The target was an archaeal protein containing a KH domain, a fold known for binding nucleic acids. The site combined helices, a short strand and neighboring loops, with hydrophobic residues set among charged ones.

Target sequence: MKAPICNVCLKSDVLCSKCEEKLENGEISELEIEVSRTLKDLSSEYGSLRDSEILHVYDTENVVIIVTAEGDGAKVVGRSGEIVKKVAEEIDKSIRVVERSKDDRDVIKGLLSPAEVQSINTVFSPEGEYKKVVVSDEYEGKINLSEDEFEEIIEEITGTKYELSFE

The starting binder was a 121-residue nanobody: QVQLVESGGGLVQPGGSLRLSCAASGFDLGFYVDNWVRQPPGKGLEWVSGIYSVGGFTTYADSVEGRFTIIRDNDKKMVYLQMTSLKTEDTAVYYCARYDLFNPSGGKYHEGQGTQVTVSS

Computed backbone of the complex, before any changes:
Amino acid sequence: MKAPICNVCLKSDVLCSKCEEKLENGEISELEIEVSRTLKDLSSEYGSLRDSEILHVYDTENVVIIVTAEGDGAKVVGRSGEIVKKVAEEIDKSIRVVERSKDDRDVIKGLLSPAEVQSINTVFSPEGEYKKVVVSDEYEGKINLSEDEFEEIIEEITGTKYELSFE
Amino acid sequence: QVQLVESGGGLVQPGGSLRLSCAASGFDLGFYVDNWVRQPPGKGLEWVSGIYSVGGFTTYADSVEGRFTIIRDNDKKMVYLQMTSLKTEDTAVYYCARYDLFNPSGGKYHEGQGTQVTVSS
């Protein structure tokens, strides 16, 4: 299993100097460490976790988002959702698993699920260009991720600026 | 609030195909894992397949992998189990079940009433 903290730190209750520096700098969070260690402990029981890669864990107001490498989402969810269920019970928070696909549209759909993405439009302005993600206004207030949280997380994952719009 | 209703069961010959449907009612745009489980005659529940509401990640029991496909249609609020190459050992009552991940205190589990599949030579 690969995670945002090193293998030594995954197996122990202390951080090495590198991982401790990442925590102090805000590159990783306490929750990210906790989730990574929980998944590592579960990997003794669930073999699918042993070859999975955890890229990020985002703590948001309503949900914890685990971002995996492409193809690793099912390995973290487990059969009948049993792995993600155990993680959710341990941290006492709702969990969403999203894969970092090469196609940003897949990542966006994962973050905004179950809302349907109608379009992604490039907007040109004198200040430059950005991409607008259009979702039906029937989903306004029904997505467990705020517009600011979505826009911040998707930019961090993809390196591309997206704005969420309800139409 | 969420109700799950299975349909599409029936009598089929070995080697045949069936498509089971699970309709979700109530307002639910949430995060969950939908599952098919089955109860063969005189046996306990067996997990068959699962699909996560986000990303569509699918999992299968070894006994059905390659023969069964779980499909989710968010627009229709439906989950399907496409069964092919059916065997007499697939005879069971099939249930769809949802594990809801929205609740911060942990998830809730919902089950339908079941649909009978009989594979008879």
């Amino acid at each position: 299993m690969k995670a945002p903290i090193c293998n030594v730190c995954l197996k122990s209750d202390v951080l090495c100097s590198k991982c401790e520096e990442k925590l102090e700098n805000g590159e990783i969070s306490e929750l990210e460490i906790e989730v990574s260690r929980t998944l590592k402990d579960l990997s003794s029981e669930y073999g699918s976790l042993r070859d999975s890669e955890i890229l990020h864990v985002y703590d948001t107001e309503n949900v914890v988002i685990i971002v995996t490498a492409e193809g690793d989402g099912a390995k973290v969810v487990g059969r009948s959702g049993e792995i993600v269920k155990k993680v959710a019970e341990e941290i006492d928070k709702s969990i969403r698993v999203v894969e970092r696909s090469k196609d940003d549209r897949d990542v966006i759909k994962g973050l905004l699920s179950p809302a349907e993405v109608q379009s992604i439009n490039t907007v040109f302005s004198p200040e430059g260009e950005y991409k607008k993600v259009v979702v039906s206004d029937e989903y306004e207030g029904k997505i467990n991720l705020s517009e600011d949280e979505f826009e911040e997380i998707i930019e961090e994952i993809t390196g591309t600026k997206y704005e969420l719009s309800f139409e | 609030q969420v109700q799950l209703v299975e349909s599409g069961g029936g009598l089929v010959q070995p080697g045949g195909s069936l498509r089971l449907s699970c309709a979700a009612s109530g307002f639910d745009l949430g995060f969950y894992v939908d599952n098919w489980v089955r109860q063969p005659p005189g046996k306990g529940l067996e997990w068959v397949s699962g699909i996560y509401s986000v990303g569509g990640f699918t999992t299968y029991a070894d006994s059905v992998e390659g023969r069964f496909t779980i499909i989710r249609d968010n627009d229709k609020k439906m989950v399907y189990l496409q069964m092919t190459s059916l065997k007499t050992e697939d005879t069971a009552v099939y249930y769809c079940a949802r594990y809801d991940l929205f609740n911060p205190s942990g998830g809730k589990y919902h089950e339908g009433q079941g649909t009978q599949v009989t594979v008879s030579s």

Residues are numbered sequentially along each chain, without an antibody numbering scheme. However plausible, the structures and binding effects described here were computed, not measured. Each mutant was compared with the parent sequence, the best design up to that point.

The mutant Y52F+L101Y+N103L was predicted to bind worse than the starting nanobody. Binder Tyr52 had lain against target Val77 and Val97 and hydrogen-bonded to the backbone of Ile95 and Val97, while binder Leu101 met target Val84. Removing the tyrosine hydroxyl may have been costly, but the mutant could not be placed reliably on the target.

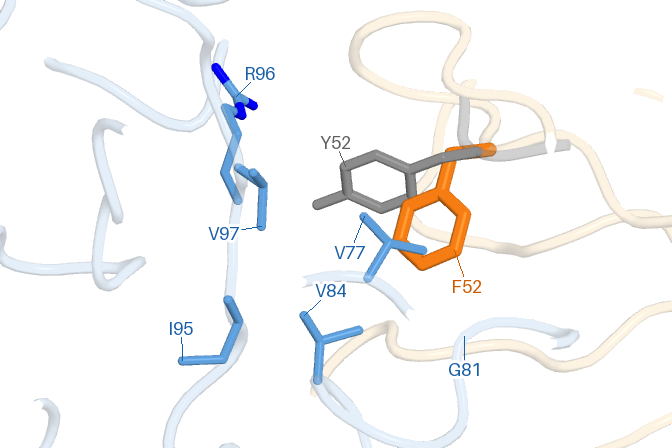
Y52F near target Val77, Ile95 and Val97, with the old side chain gray, the new one orange and target residues blue. The close-ups each come from a single predicted structure, whose polar contacts are dashed; the text goes by what most predictions agree on, which may be fewer bonds.

G50W+F57W+F102N was expected to enhance affinity and became the parent sequence. Where binder Gly50 had made no lasting contact, tryptophan covered target Ala74, Val77, Gly78, Arg79 and Ser80. Binder Trp57 kept the phenylalanine's contacts and added target Val98, and position 102 retained its backbone hydrogen bond to target Ser94. Broad rings probably suited this patch because its small residues let them approach closely.

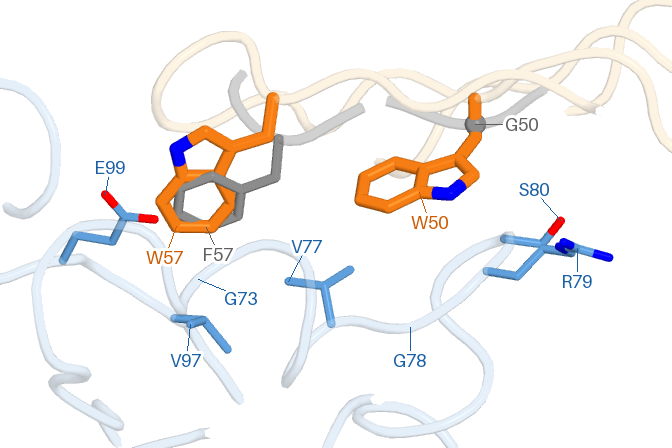
G50W and F57W beside target Gly73, Val77, Ser80 and Val97.

N35L+N102T+P104Y scored far below the new parent, with no dependable binding geometry. Leucine could not reproduce the side-chain hydrogen bonding of binder Asn35, a partner of target Ser80. The other substitutions may have disturbed the binder loop lying along target Asp92, Lys93 and Ser94.

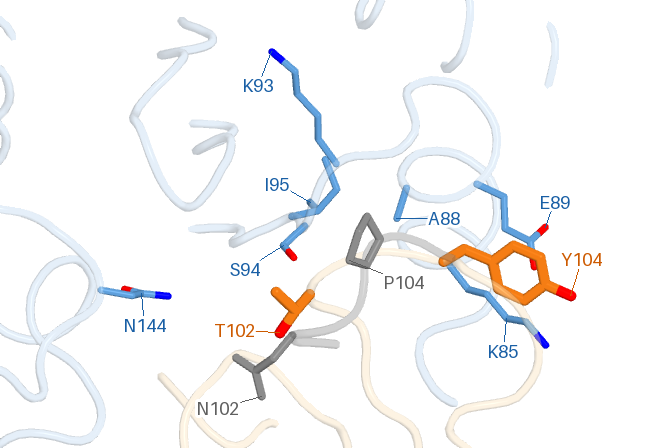
N102T and P104Y, overlaid on the parent's pose, near target Lys93 and Ser94.

W50G+W57F+N103P underperformed in silico. Reverting the tryptophans removed all steady contact at position 50 and the reach of position 57 to target Val98. Binder Pro103 settled against target Asp92, Lys93 and Ser94, but hydrogen bonds to target Ser80 and Ser94 disappeared. The result was consistent with at least one tryptophan being valuable.

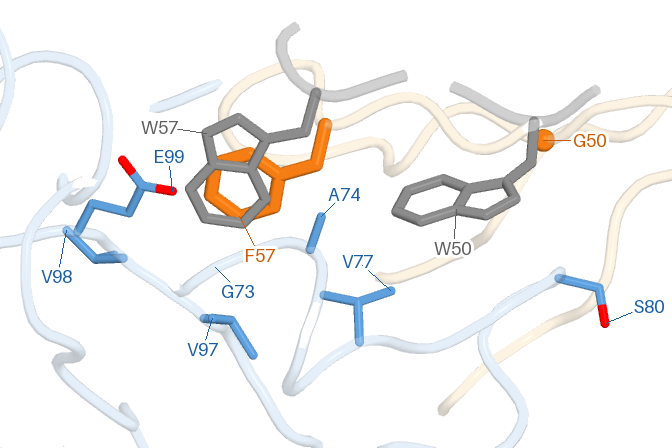
W50G and W57F beside target Ala74, Val77, Ser80 and Val98.

V54N+N103P+S105G was predicted to stabilize the complex and was carried forward. Binder residue 54 shifted from target Gly110 to Ser113, and binder Pro103 only grazed the surface. New hydrogen bonds ran from the backbone of binder Gly105 to that of target Lys93, and from the backbone of binder Leu101 to target Ser94. Rigid proline and flexible glycine may together have helped the loop fit.

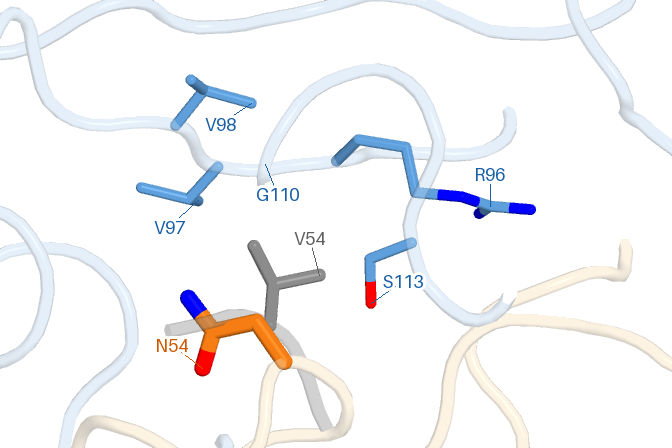
V54N among target Arg96, Gly110 and Ser113.

F31R+P103D+G105K was expected to reduce affinity sharply. Binder Phe31 had rested on target Arg96, Ser113 and Pro114, so an arginine there risked charge repulsion. The loop also lost its new proline and glycine. Without a trustworthy model of the complex, neither explanation could be checked.

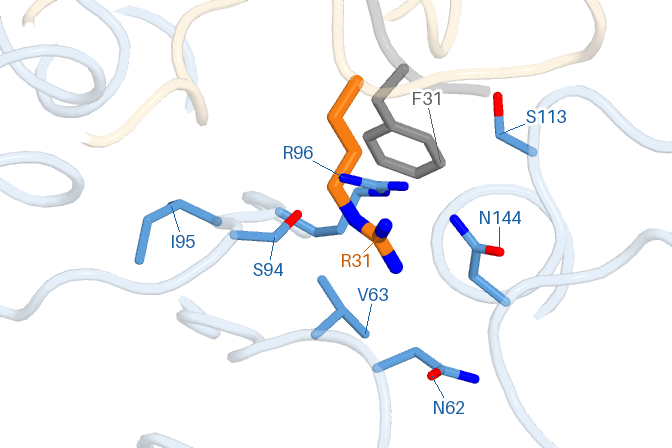
F31R, overlaid on the parent's pose, near target Val63, Arg96 and Ser113.

F31D+W57R scored far below the parent sequence, and its placement was uncertain. Both substitutions exchanged an aromatic ring for a charge. Although target Glu99 offered arginine a possible partner, most of the patch beneath binder Trp57 was nonpolar and probably ill suited to it.

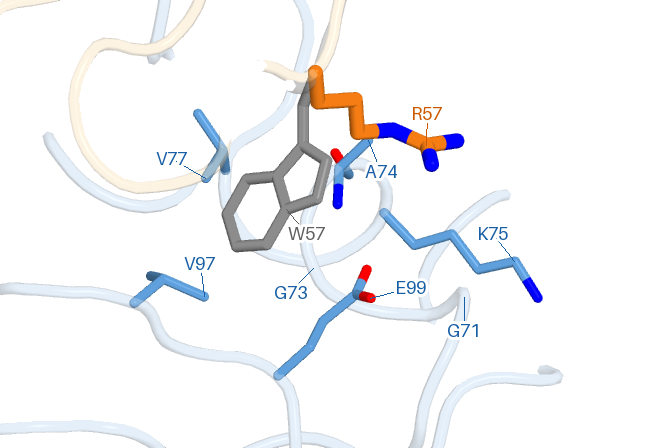
W57R, overlaid on the parent's pose, near target Ala74, Val77 and Glu99.

For F31L+N102V, predicted binding was much worse. Binder Leu31 retained only target Arg96, and binder Val102 lost the backbone hydrogen bond to target Ser94. The bond between binder Gly105 and target Lys93 also vanished, suggesting that valine, which branches close to the backbone, had distorted the loop.

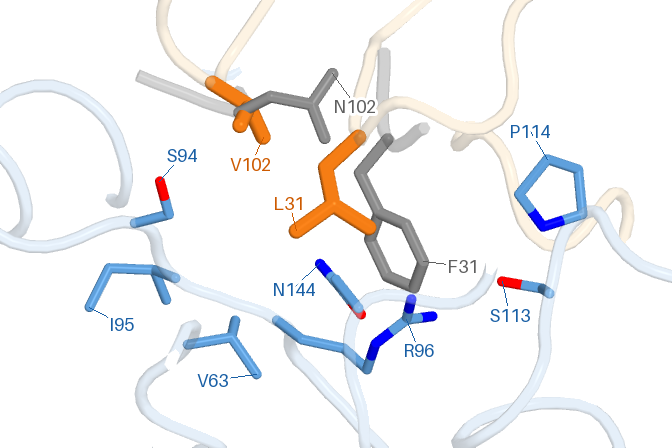
F31L and N102V near target Ser94, Arg96 and Pro114.

F31D+T58K outperformed the parent sequence in silico and replaced it. Binder Asp31 gave up target Ser113 and Pro114 but formed a salt bridge with Arg96, while position 58 made no persistent contact before or after. The charge pair was the likelier source of the gain, although neither substitution was tested alone. In hindsight, W57R was the stronger suspect in F31D+W57R.

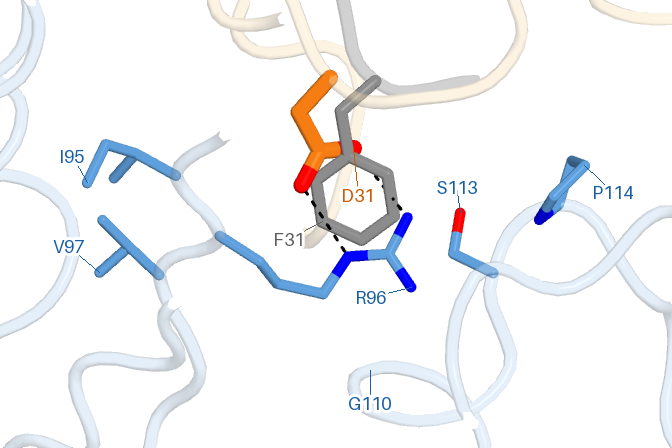
F31D beside target Arg96, Ser113 and Pro114.

W57V+G107W was predicted to destabilize the complex severely. Binder Val57 no longer reached target Val77, Val97 or Val98, suggesting that this position needed size as well as hydrophobicity. Binder Trp107 leaned on target Lys85. New hydrogen bonds appeared elsewhere, but binder Asn54 lost one it had made in the parent to the backbone of target Gly110, and binder Asp73 approached the like-charged target Glu116.

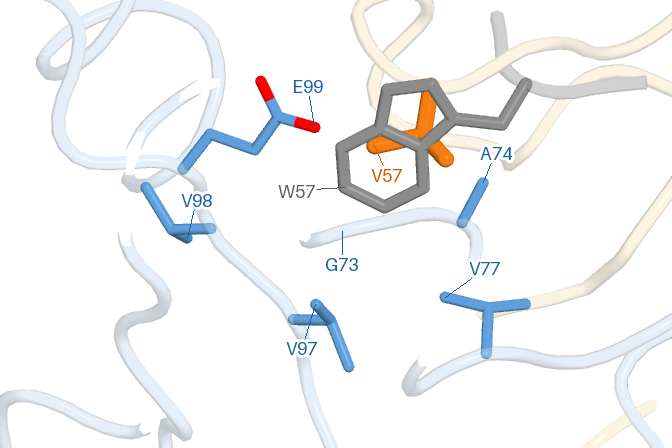
W57V beside target Val77, Val97, Val98 and Glu99.

D31F+W50G+N54V was expected to reduce affinity. These reversions removed the salt bridge to target Arg96, the packing around target Gly78 and the hydrogen bond to target Gly110. Binder Phe31 and Val54 both lay against target Arg96, but apparently could not make up the difference.

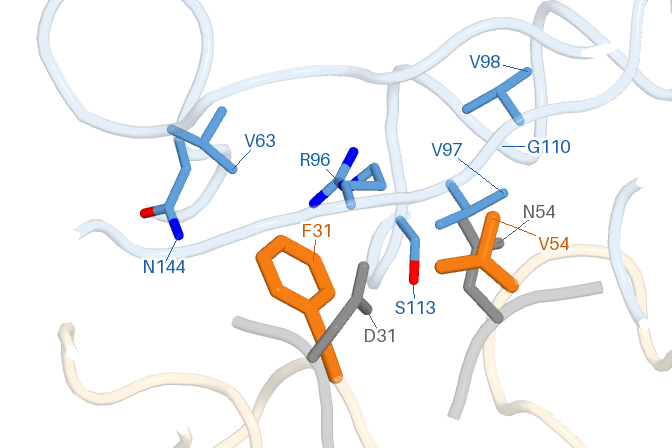
D31F and N54V among target Arg96, Gly110, Ser113 and Asn144.

Y52E+L101G underperformed by a wide margin in silico and gave no credible docked arrangement. In the parent, binder Tyr52 covered target Val77 and Val97, and binder Leu101 covered target Val84. Glutamate would be costly to bury among valines, and glycine had no side chain to offer, so either could have contributed.

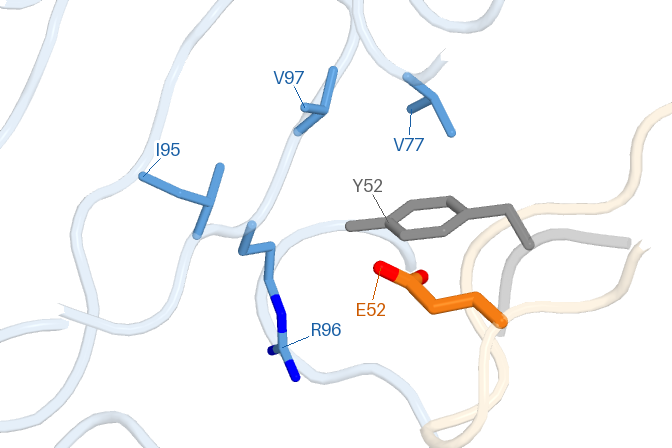
Y52E near target Val77, Ile95 and Val97.

Y52T+N54L+P103E was predicted to bind much worse. Binder Thr52 merely brushed target Val77 and lost both packing and hydrogen bonding with Val97. Binder Leu54 touched more of the target but gave up the bond to its Gly110, and binder Glu103 drew back from target Lys93 and Ser94. Every mutant lacking Tyr52 had fared poorly, though always with other substitutions present.

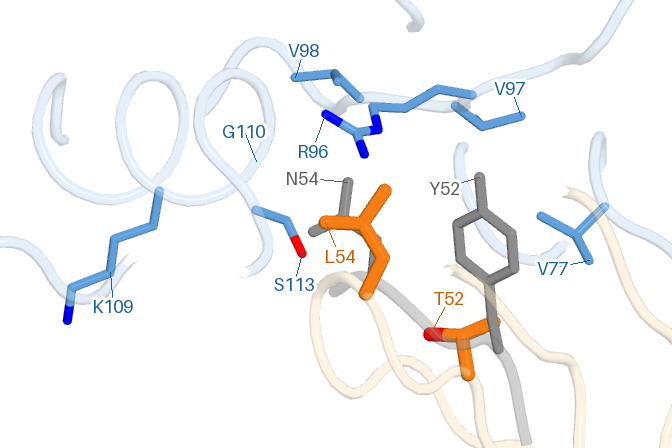
Y52T and N54L near target Val77, Val97 and Gly110.

V33L+P103V+G105S scored far below the parent sequence. Binder Leu33 added target Val77, binder Val103 exchanged target Ser94 for Asp92, and binder Ser105 made no regular contact. Binder Trp50 gained hydrogen bonds to the target backbone, whereas binder Asn35 lost its hold on target Ser80. These mixed changes did not readily explain so large a decline.

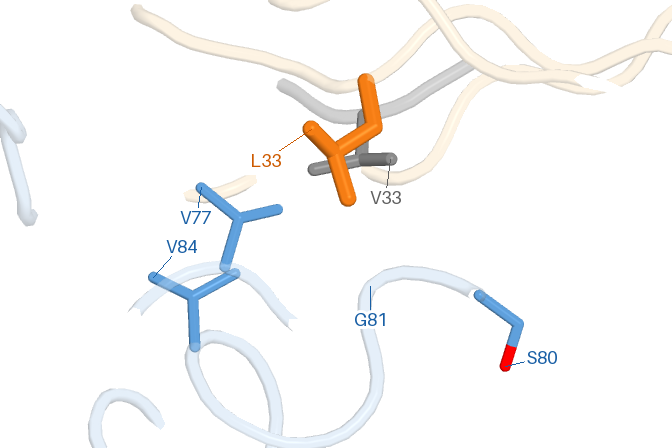
V33L among target Val77, Ser80, Gly81 and Val84.

W50L+W57K+G106I was expected to reduce affinity greatly, and no reliable complex emerged. Both broad rings were gone, one replaced by a charged side chain over a largely nonpolar patch. Isoleucine also added bulk where binder Gly106 had skimmed target Ala88, Glu89 and Asp92, so the tryptophans may not have been the only cause.

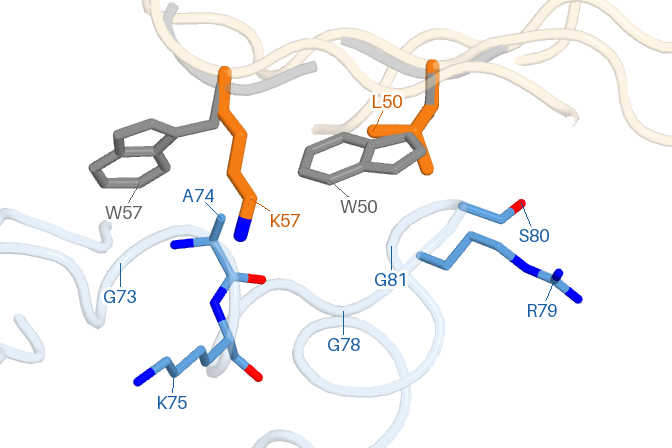
W50L and W57K, overlaid on the parent's pose, near target Ala74, Gly78 and Ser80.

The best design overall was therefore F31D+G50W+V54N+F57W+T58K+F102N+N103P+S105G. Its interface was modelled with confidence, and it was predicted to bind far better than the starting nanobody.

Final sequence: QVQLVESGGGLVQPGGSLRLSCAASGFDLGDYVDNWVRQPPGKGLEWVSWIYSNGGWKTYADSVEGRFTIIRDNDKKMVYLQMTSLKTEDTAVYYCARYDLNPPGGGKYHEGQGTQVTVSS

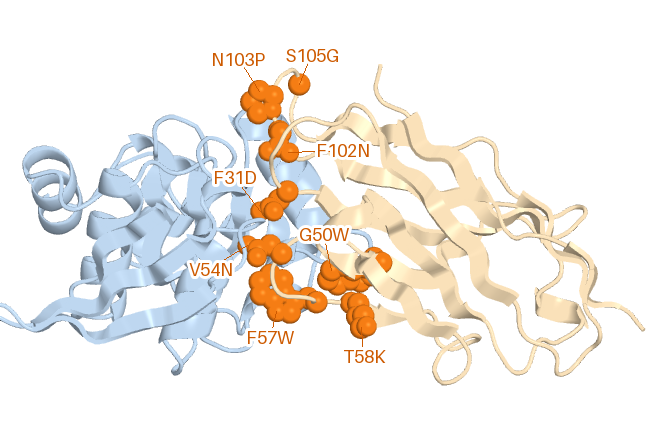
The whole final complex, with the target pale blue, the binder pale orange and side chains that differ from the start as orange spheres.

The predictions favored an aromatic cluster around target Val77: tryptophans at binder positions 50 and 57, and a tyrosine at 52 that also hydrogen-bonded to the backbone of target Val97. Nearby, binder Leu101 supplied a hydrophobic partner for target Val84. Around this center they favored matched polar groups, with binder Asp31 opposite target Arg96 and binder asparagines at 35, 54 and 102 bonding to target Ser80, Gly110 and Ser94, respectively. Proline at binder position 103 and glycine at 105 appeared to suit the loop facing target Lys93 and Ser94.

The predictions disfavored mutants that shrank or charged the aromatic cluster, set a positive charge against target Arg96, replaced those asparagines with aliphatic residues or enlarged the loop's glycines. Because substitutions always came in groups, each preference remained an inference from combined changes.